Substitutions in a minibinder against a histone deacetylase domain

The target is a histone deacetylase domain-containing protein.

Target sequence: MKIIYSERCLEFEAPGHPESPERLGRAYQFLKDEYEWIAPSPAREDDLLKVHTPEHLKRIKNLELHDPDCPKYPDIYEYARLAAGAAILASQMNGFSMMRPPGHHAKRDRVAGFCYLNNIAVAVSASQKKTLIVDIDGHHGDGTQAIFLGDEQVLFISLHSSPNYPGTGMRSERNCYNYPLFFHCGDEQYLNTLDRALREADLTGIAQVAISAGFDTYERDPLASLGLSSGCYRQIGRRIAQLKLPMFAVLEGGYDVEHLGRNIHEFLQGLDQQAGA

Starting binder sequence: DDYVEVDFNEDTFADQVKDLLSELKDLKDNGGTPAEKRQVALKIRSLIFAAMGGTPIPVSMDKFEQFLLDNVDDFSTHESQDKFFKKFVDFIQ

Predicted complex (target, then binder):
């Protein structure tokens, strides 16, 4: 699988903020000799506006941001637009977007949880394809759910720690299927839940799979209460690959800077494996 | 039982816990009575109980209240909420 990445995503940081450039810088150093790397272009505003309101884009451009998790970085609109553009390119080439800031907590008109633009939602909307979205981040994909709730072109699945930030995702609603996981959840319980989620999904007419690929489910991650091993991400990738559909993935969380690159590698190896693993 | 009736809503759960922890911190710092502190702690316990799908919290009310008093720090951010629940998980097992 090809990785879409720009070192421009390393250009912004806030002291002590867990969503740091080191996440991506160290992941790149671990992965650099194993993959083909593609540079993204910024998302067109026409594509952003398929998901976000004009007022939302204006507020980000003007740094009119009132969320303690979403710093007023100079030029954050351009960095977020580049991350959304990487997600669009990943959808076009069945690749992996490895960018920051992440996206799955951003709503049509609200920044939240380190997220400014919803990268995966922009990519899915721009593709104009009936899509299964699988969110494997340790936090409920509340932004993505809010954007696509009731949209017949999207089936949304989220597996996440509960109770946890943002406090949503305890039950399913319409086209959004939530699988809350309790503390001490390890590999076996996670994979059994994923197997059930994929089995219960009605894939009629689904043309692609989009993955919100978060790694804050990792047992050593400081921000999540699940306990997955690195090897679990390979098994997650294998399960999703068995759907035998075109697919792309977008990086979300993952705050253990030492192991993020390894966990990404395991996941991508699982996605690239042949049928019958 | 060590629970009270609460208006649980998953969309507002984090804000409810944040506001109650802030209230508990004010009571702790500004001489709140034991009854006032207990009432706030009961509300927090009952919200967490509801968020866990009605799974009983396996520690006494006294120990639970002390856990809250020891951890009434910032609950306003993604990181502080994650850290609170991680400490809570360790506390109950």
């Amino acid at each position: 699988m090809k990785i879409i990445y720009s070192e421009r995503c390393l250009e912004f940081e806030a002291p002590g903020h867990p969503e740091s450039p080191e996440r991506l810088g160290r992941a790149y150093q671990f992965l650099k000799d194993e993959y083909e790397w593609i540079a993204p272009s910024p998302a067109r505003e026409d594509d952003l506006l398929k998901v976000h309101t004009p007022e939302h884009l204006k507020r980000i451009k003007n740094l009119e941001l009132h969320d303690p998790d979403c710093p007023k970085y100079p030029d954050i609109y351009e960095y977020a637009r580049l991350a959304a553009g990487a997600a669009i390119l990943a959808s076009q080439m069945n690749g992996f977007s490895m960018m920051r800031p992440p996206g799955h907590h951003a709503k049509r008109d609200r920044v939240a949880g380190f997220c400014y633009l919803n990268n995966i939602a922009v990519a899915v909307s721009a593709s104009q394809k009936k899509t299964l979205i699988v969110d494997i981040d340790g936090h409920h994909g509340d932004g993505t759910q809010a954007i696509f709730l009731g949209d017949e072109q999207v089936l949304f699945i989220s597996l996440h720690s509960s109770p946890n930030y943002p406090g949503t995702g305890m039950r399913s609603e319409r086209n959004c299927y939530n699988y809350p996981l309790f503390f001490h959840c390890g590999d076996e319980q996670y994979l059994n839940t994923l197997d059930r989620a994929l089995r219960e999904a009605d894939l009629t007419g689904i043309a692609q799979v989009a993955i919100s690929a978060g790694f804050d489910t990792y047992e050593r991650d400081p921000l999540a209460s699940l306990g997955l091993s690195s090897g679990c991400y390979r098994q997650i990738g294998r399960r999703i690959a068995q759907l035998k559909l075109p697919m792309f993935a977008v990086l979300e969380g993952g705050y253990d800077v030492e192991h993020l690159g390894r966990n990404i590698h395991e996941f991508l190896q699982g996605l690239d494996q042949q049928a019958g693993a | 039982d060590d629970y009270v009736e609460v208006d649980f809503n998953e969309d507002t759960f984090a804000d409810q816990v944040k506001d109650l922890l802030s209230e508990l911190k004010d009571l702790k710092d500004n001489g709140g009575t034991p009854a006032e502190k207990r009432q706030v702690a009961l509300k927090i316990r009952s919200l967490i109980f509801a968020a866990m799908g009605g799974t009983p919290i396996p520690v006494s009310m006294d120990k639970f209240e002390q856990f809250l008093l020891d951890n009434v720090d910032d609950f306003s951010t993604h990181e502080s909420q994650d850290k609170f629940f991680k400490k809570f998980v360790d506390f109950i097992q």

All structures and binding effects here are computed rather than measured, and would need confirming by experiment.

1. Q: The binder's E79, in helix 4, rests against the target's P18. Is E79->F predicted to favour binding or disfavour it? A: Disfavours it. The mutant has no reliable modelled placement, so its contacts are unknown. A large aromatic ring may be a poor replacement for a flexible, charged side chain here. The starting binder remains the working design.

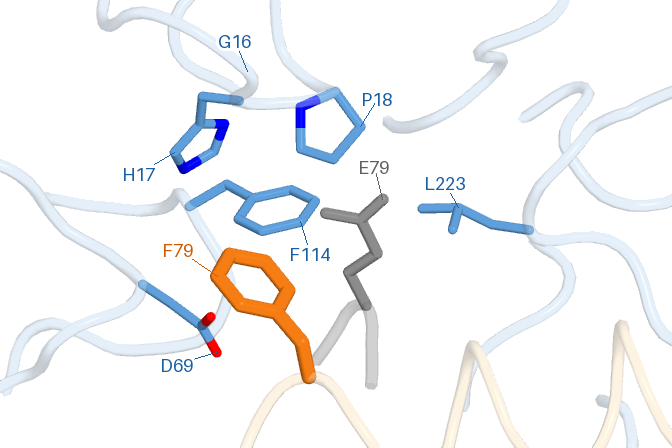
E79->F near target G16, H17 and P18, with the old side chain gray, the new one orange and target residues blue. Each close-up shows one of several predicted models, with close polar atoms joined by dashes; the text counts only contacts that most of the models share.

2. Q: The binder's loop residue S76 only grazes the target's P68. Does S76->M reduce the predicted hold on the target? A: Yes, the hold is reduced. Again the binding position is uncertain, and so faint an original contact does little to explain the loss. S76 stays.

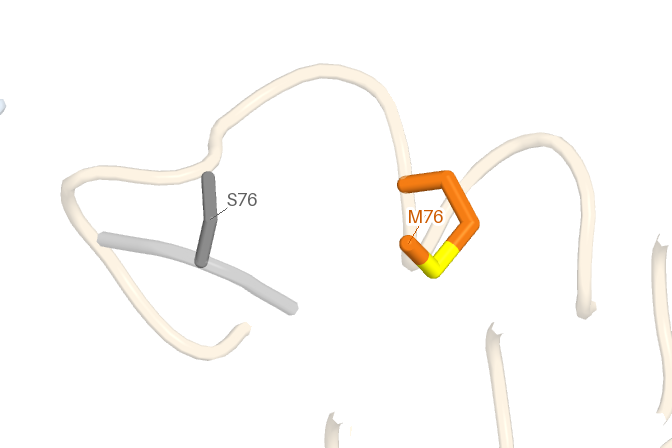
S76->M, with the mutant laid onto the earlier design's pose and no target residue close enough to draw.

3. Q: F91, in the binder's helix 4, has no lasting contact with the target. Can F91->L out-bind the working design in the prediction? A: Yes, it can. Leucine makes no steady contact either, but the binder's F13 now reaches the target's M170. The effect is presumably indirect, perhaps through how the binder's helices settle together. L91 is carried forward.

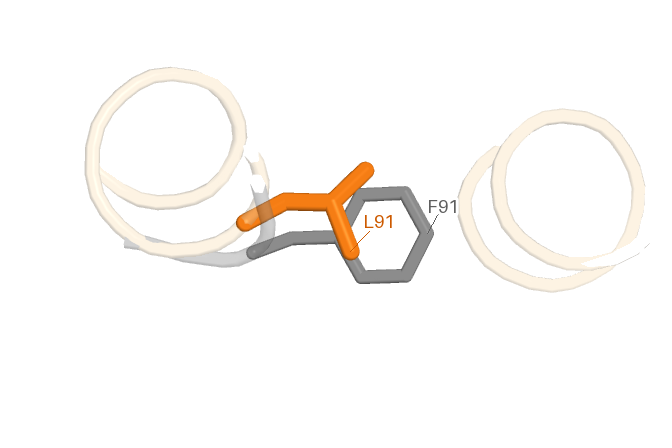
F91->L, with no target residue near enough to be shown.

4. Q: The binder's V89, in helix 4, leans on the target's F183. What is the call on V89->Y: keep, cut or indifferent? A: Keep; predicted binding improves greatly. Tyrosine still meets F183, and it also touches the target's S225 and hydrogen-bonds to the backbone of S162. The ring probably gives F183 a broader partner while placing a hydroxyl where valine has neither the reach nor the chemistry to bond. Y89 joins L91 in the working design.

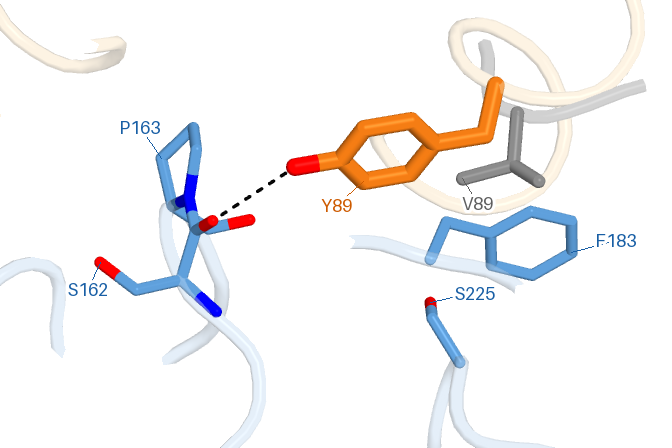
V89->Y among target S162, P163, F183 and S225.

5. Q: The binder's D82, in helix 4, hydrogen-bonds to the target's H139 and N164 and sits against H139 and L223. Is D82->W expected to help binding or hinder it? A: It hinders it badly. Tryptophan touches the target's Y165 and L223 but makes neither hydrogen bond. The binder's K86 picks up target P222, yet T77 leaves target P68, and H78 loses its bonds to target D69 and H139. The bulky ring seems to dislodge the neighbouring part of the binder. D82 stays.

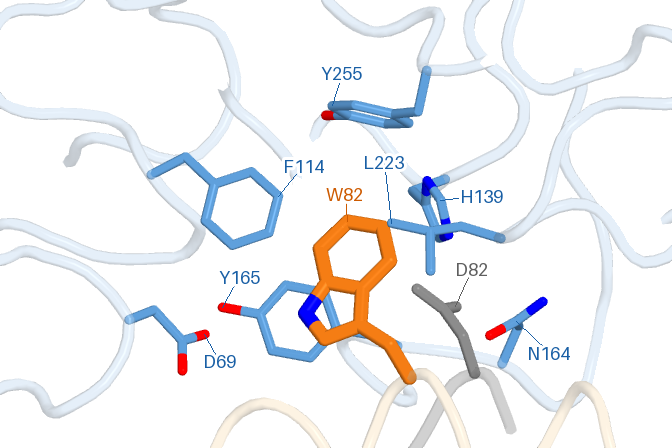
D82->W, with target residues including H139, N164, Y165 and L223.

6. Q: H78, in the binder's helix 4, lies against the target's F114, H139 and Y165, hydrogen-bonds to H139, and bonds through its backbone to D69. Does H78->T loosen the modelled grip? A: Yes, it does. Threonine keeps the backbone bond, F114 and Y165, and adds a further bond to D69, but it loses H139. The binder's D82 gains a bond to the backbone of target Y165, while E79 and Q93 part from target P18 and H184. Threonine is probably too short to reach the polar groups deeper in this pocket, and it is dropped.

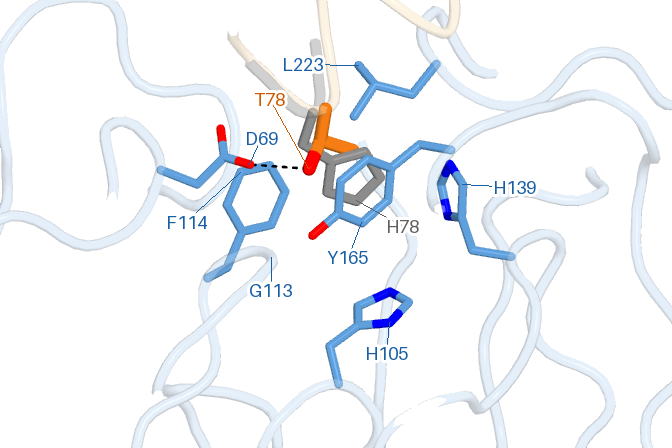
H78->T, with target residues including D69, F114, H139 and Y165.

7. Q: The binder's H78 still has those contacts with the target's D69, F114, H139 and Y165. Can H78->K beat the working design on predicted binding? A: Yes, it can. Lysine keeps the backbone bond to D69, lies along the target's G113, F114, H139, Y165 and L223, and hydrogen-bonds to H105 and Y255 in place of H139. Elsewhere, the binder's A51 leaves target P163, and D82 bonds to the Y165 backbone, as it also does with threonine. The likely advantage is a slender chain that passes between aromatic walls and delivers an amine to polar partners beyond. That is plausible for an enzyme family that acts on acetylated lysines. K78 is carried forward with Y89 and L91.

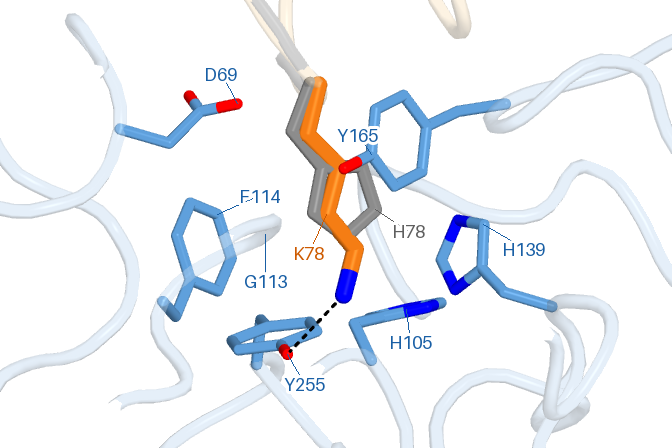
H78->K, with target residues including H105, F114, H139, Y165 and Y255.

8. Q: The binder's loop residue F8 touches the target's M170. Should F8->L be kept, cut or met with indifference? A: Cut; computed binding worsens. Leucine still touches M170, and the binder's K86 and Y89 gain contacts with the target's D221 backbone and S225, respectively. However, K78 loses target L223, and D82 loses its bond to the Y165 backbone. The flat ring may suit methionine better or help seat the binder, but the contacts do not settle the cause.

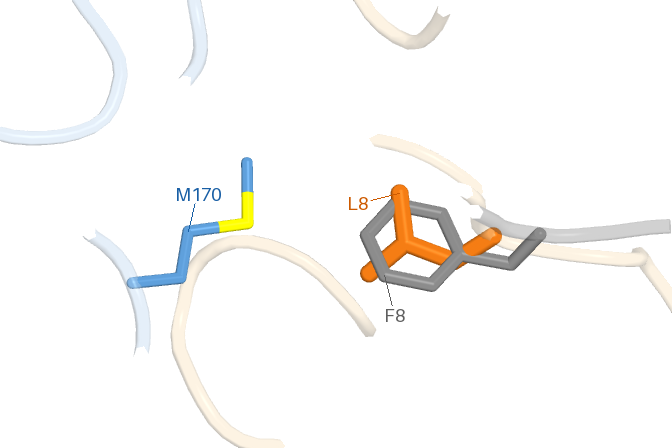
F8->L beside target M170.

9. Q: F13, in the binder's helix 1, covers the target's P163, G167 and M170. Does the prediction favour F13->V or disfavour it? A: Disfavours it strongly. No dependable bound arrangement emerges. Valine is hydrophobic too, but it is probably too small to span this patch as a phenyl ring does. F13 stays.

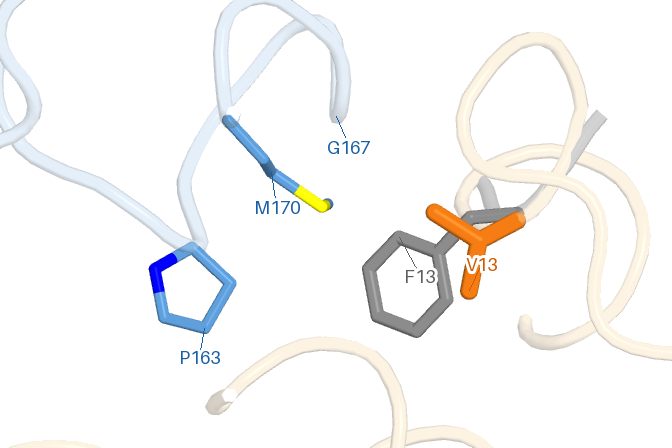
F13->V by target P163, G167 and M170, with the mutant laid onto the earlier design's pose.

10. Q: The binder's K78 fills the target's pocket, bonding to H105 and Y255 and, through its backbone, to D69. Does K78->P weaken the expected hold? A: Yes, severely, and the mutant cannot be placed with confidence. Proline has no long chain, no terminal amine and no backbone NH to donate a hydrogen bond, and it can distort a helix. Any of these could contribute. K78 is retained.

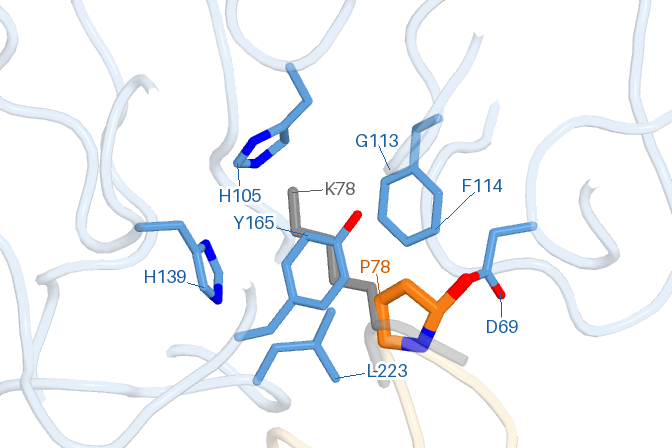
K78->P, with target residues including D69, H105, F114 and Y165.

11. Q: The binder's D82 now contacts the target's H139 and L223 and hydrogen-bonds to H139 and the Y165 backbone. Is D82->S predicted to out-bind the working design? A: No, it roughly ties. Serine keeps the H139 bond and the L223 contact, though not the Y165 bond. The binder's A51 and M52 gain target P163 and F183, respectively, and K78 trades contact with L223 for closer contact with H105. A small polar group that bonds to H139 seems sufficient, even without a charge. The working design keeps D82.

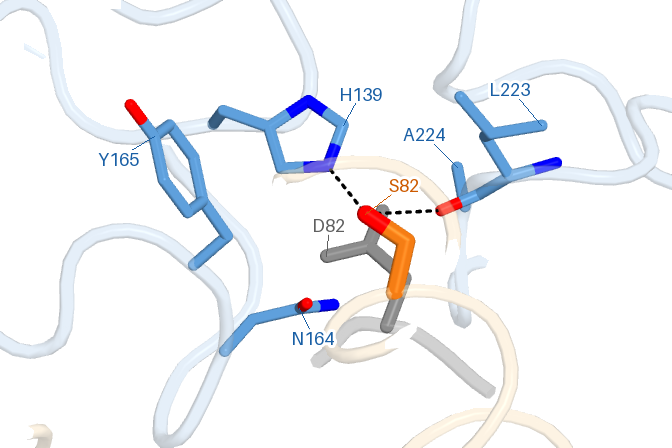
D82->S, with target residues including H139, Y165 and L223.

12. Q: With the binder's D82 still bonded to the target's H139 and Y165, what is the call on D82->Y? A: Cut; predicted binding worsens sharply. Tyrosine lies against the target's F183, P222, L223 and A224 and gives up both hydrogen bonds, although the binder's K78 gains one to the backbone of target G113. As with tryptophan, the ring appears too large to fit where it could bond to H139, and the new contacts do not compensate.

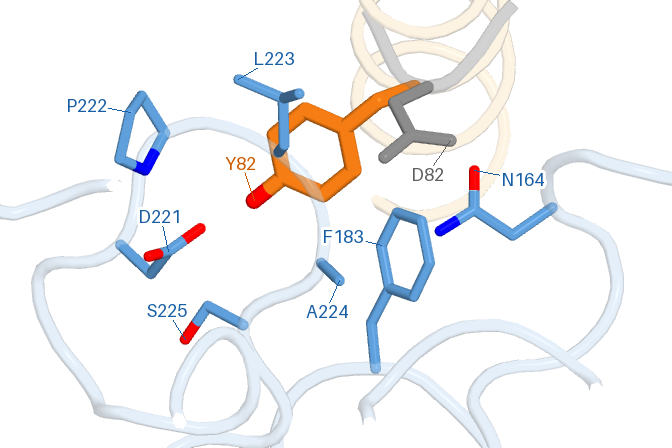
D82->Y, with target residues including F183, P222, L223 and A224.

13. Q: The binder's F13 still rests on the target's P163, G167 and M170. Is F13->K modelled as good or bad for binding? A: Very bad. The binder adopts a different pose, in which lysine hydrogen-bonds to the backbone of the target's P222, away from the original patch. Together with valine, this suggests that the patch needs a side chain both broad and nonpolar. F13 stays.

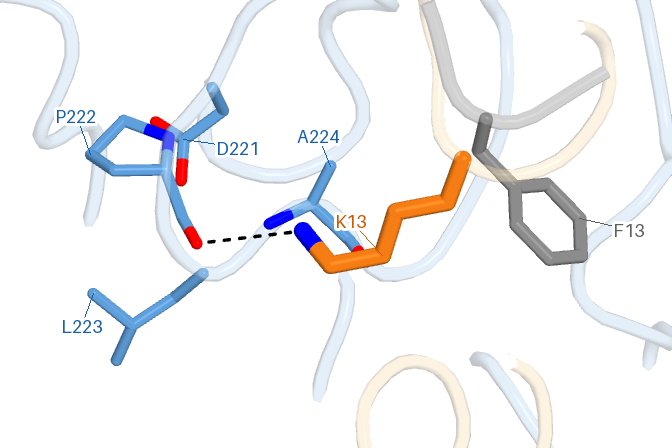
F13->K near target D221, P222, L223 and A224, with the old binder laid onto the new pose.

14. Q: The binder's K78 runs past the target's F114 and Y165 to bond with H105 and Y255. Does K78->F reduce the computed hold? A: Yes, the hold is reduced. Phenylalanine keeps the backbone bond to D69 and touches the target's D69, G113, F114, H139, Y165 and L223, but cannot make lysine's bonds to H105 and Y255. The binder's A51 regains target P163, while D82 loses its close fit against H139 and its bond to Y165. Filling the pocket is apparently not enough without a polar tip. K78 stays.

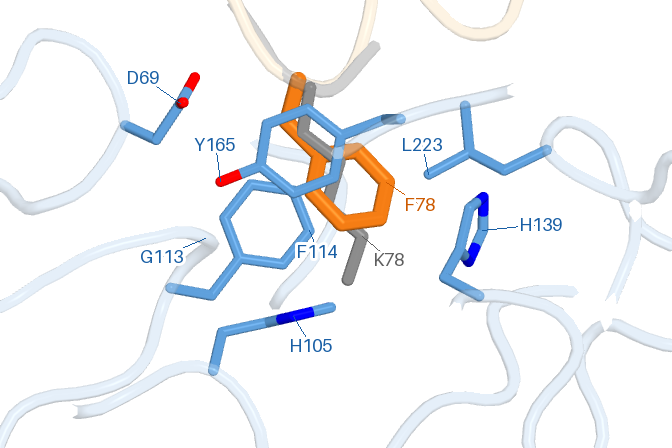
K78->F, with target residues including H105, F114, H139 and Y165.

The best design overall carries H78->K/V89->Y/F91->L. It is predicted to bind far better than the starting binder, and its interface is modelled with confidence.

Final binder sequence: DDYVEVDFNEDTFADQVKDLLSELKDLKDNGGTPAEKRQVALKIRSLIFAAMGGTPIPVSMDKFEQFLLDNVDDFSTKESQDKFFKKFYDLIQ

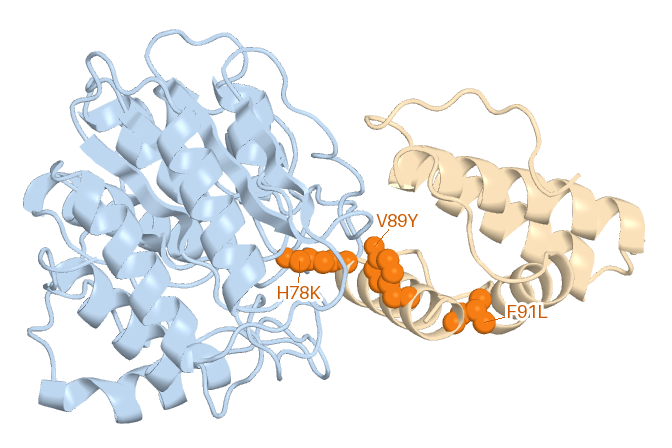
The whole final complex, with the target pale blue, the binder pale orange and the side chains that differ from the start as orange spheres.

What does this target want from a binder? Along helix 4, the predictions favour a long, amine-tipped side chain at 78, passing between the target's F114 and Y165 to reach H105 and Y255. Threonine, phenylalanine and especially proline fare worse there. At 82 they favour a small polar residue that bonds to target H139, either aspartate or serine, and strongly disfavour large aromatics. At 89, tyrosine gives the largest predicted gain, meeting target F183 and the S162 backbone.

At the target patch formed by P163, G167 and M170, the predictions favour phenylalanine at binder position 13, where valine and lysine are both very costly. Phenylalanine at 8 is also preferred to leucine. The binder's E10 hydrogen-bonds to the target backbone from G169 to R171, and its F85 lies against P163 and N164, though neither is tested by substitution.

Away from the contacts, the predictions favour leucine over phenylalanine at binder position 91. They also advise against phenylalanine in place of E79 and methionine in place of S76.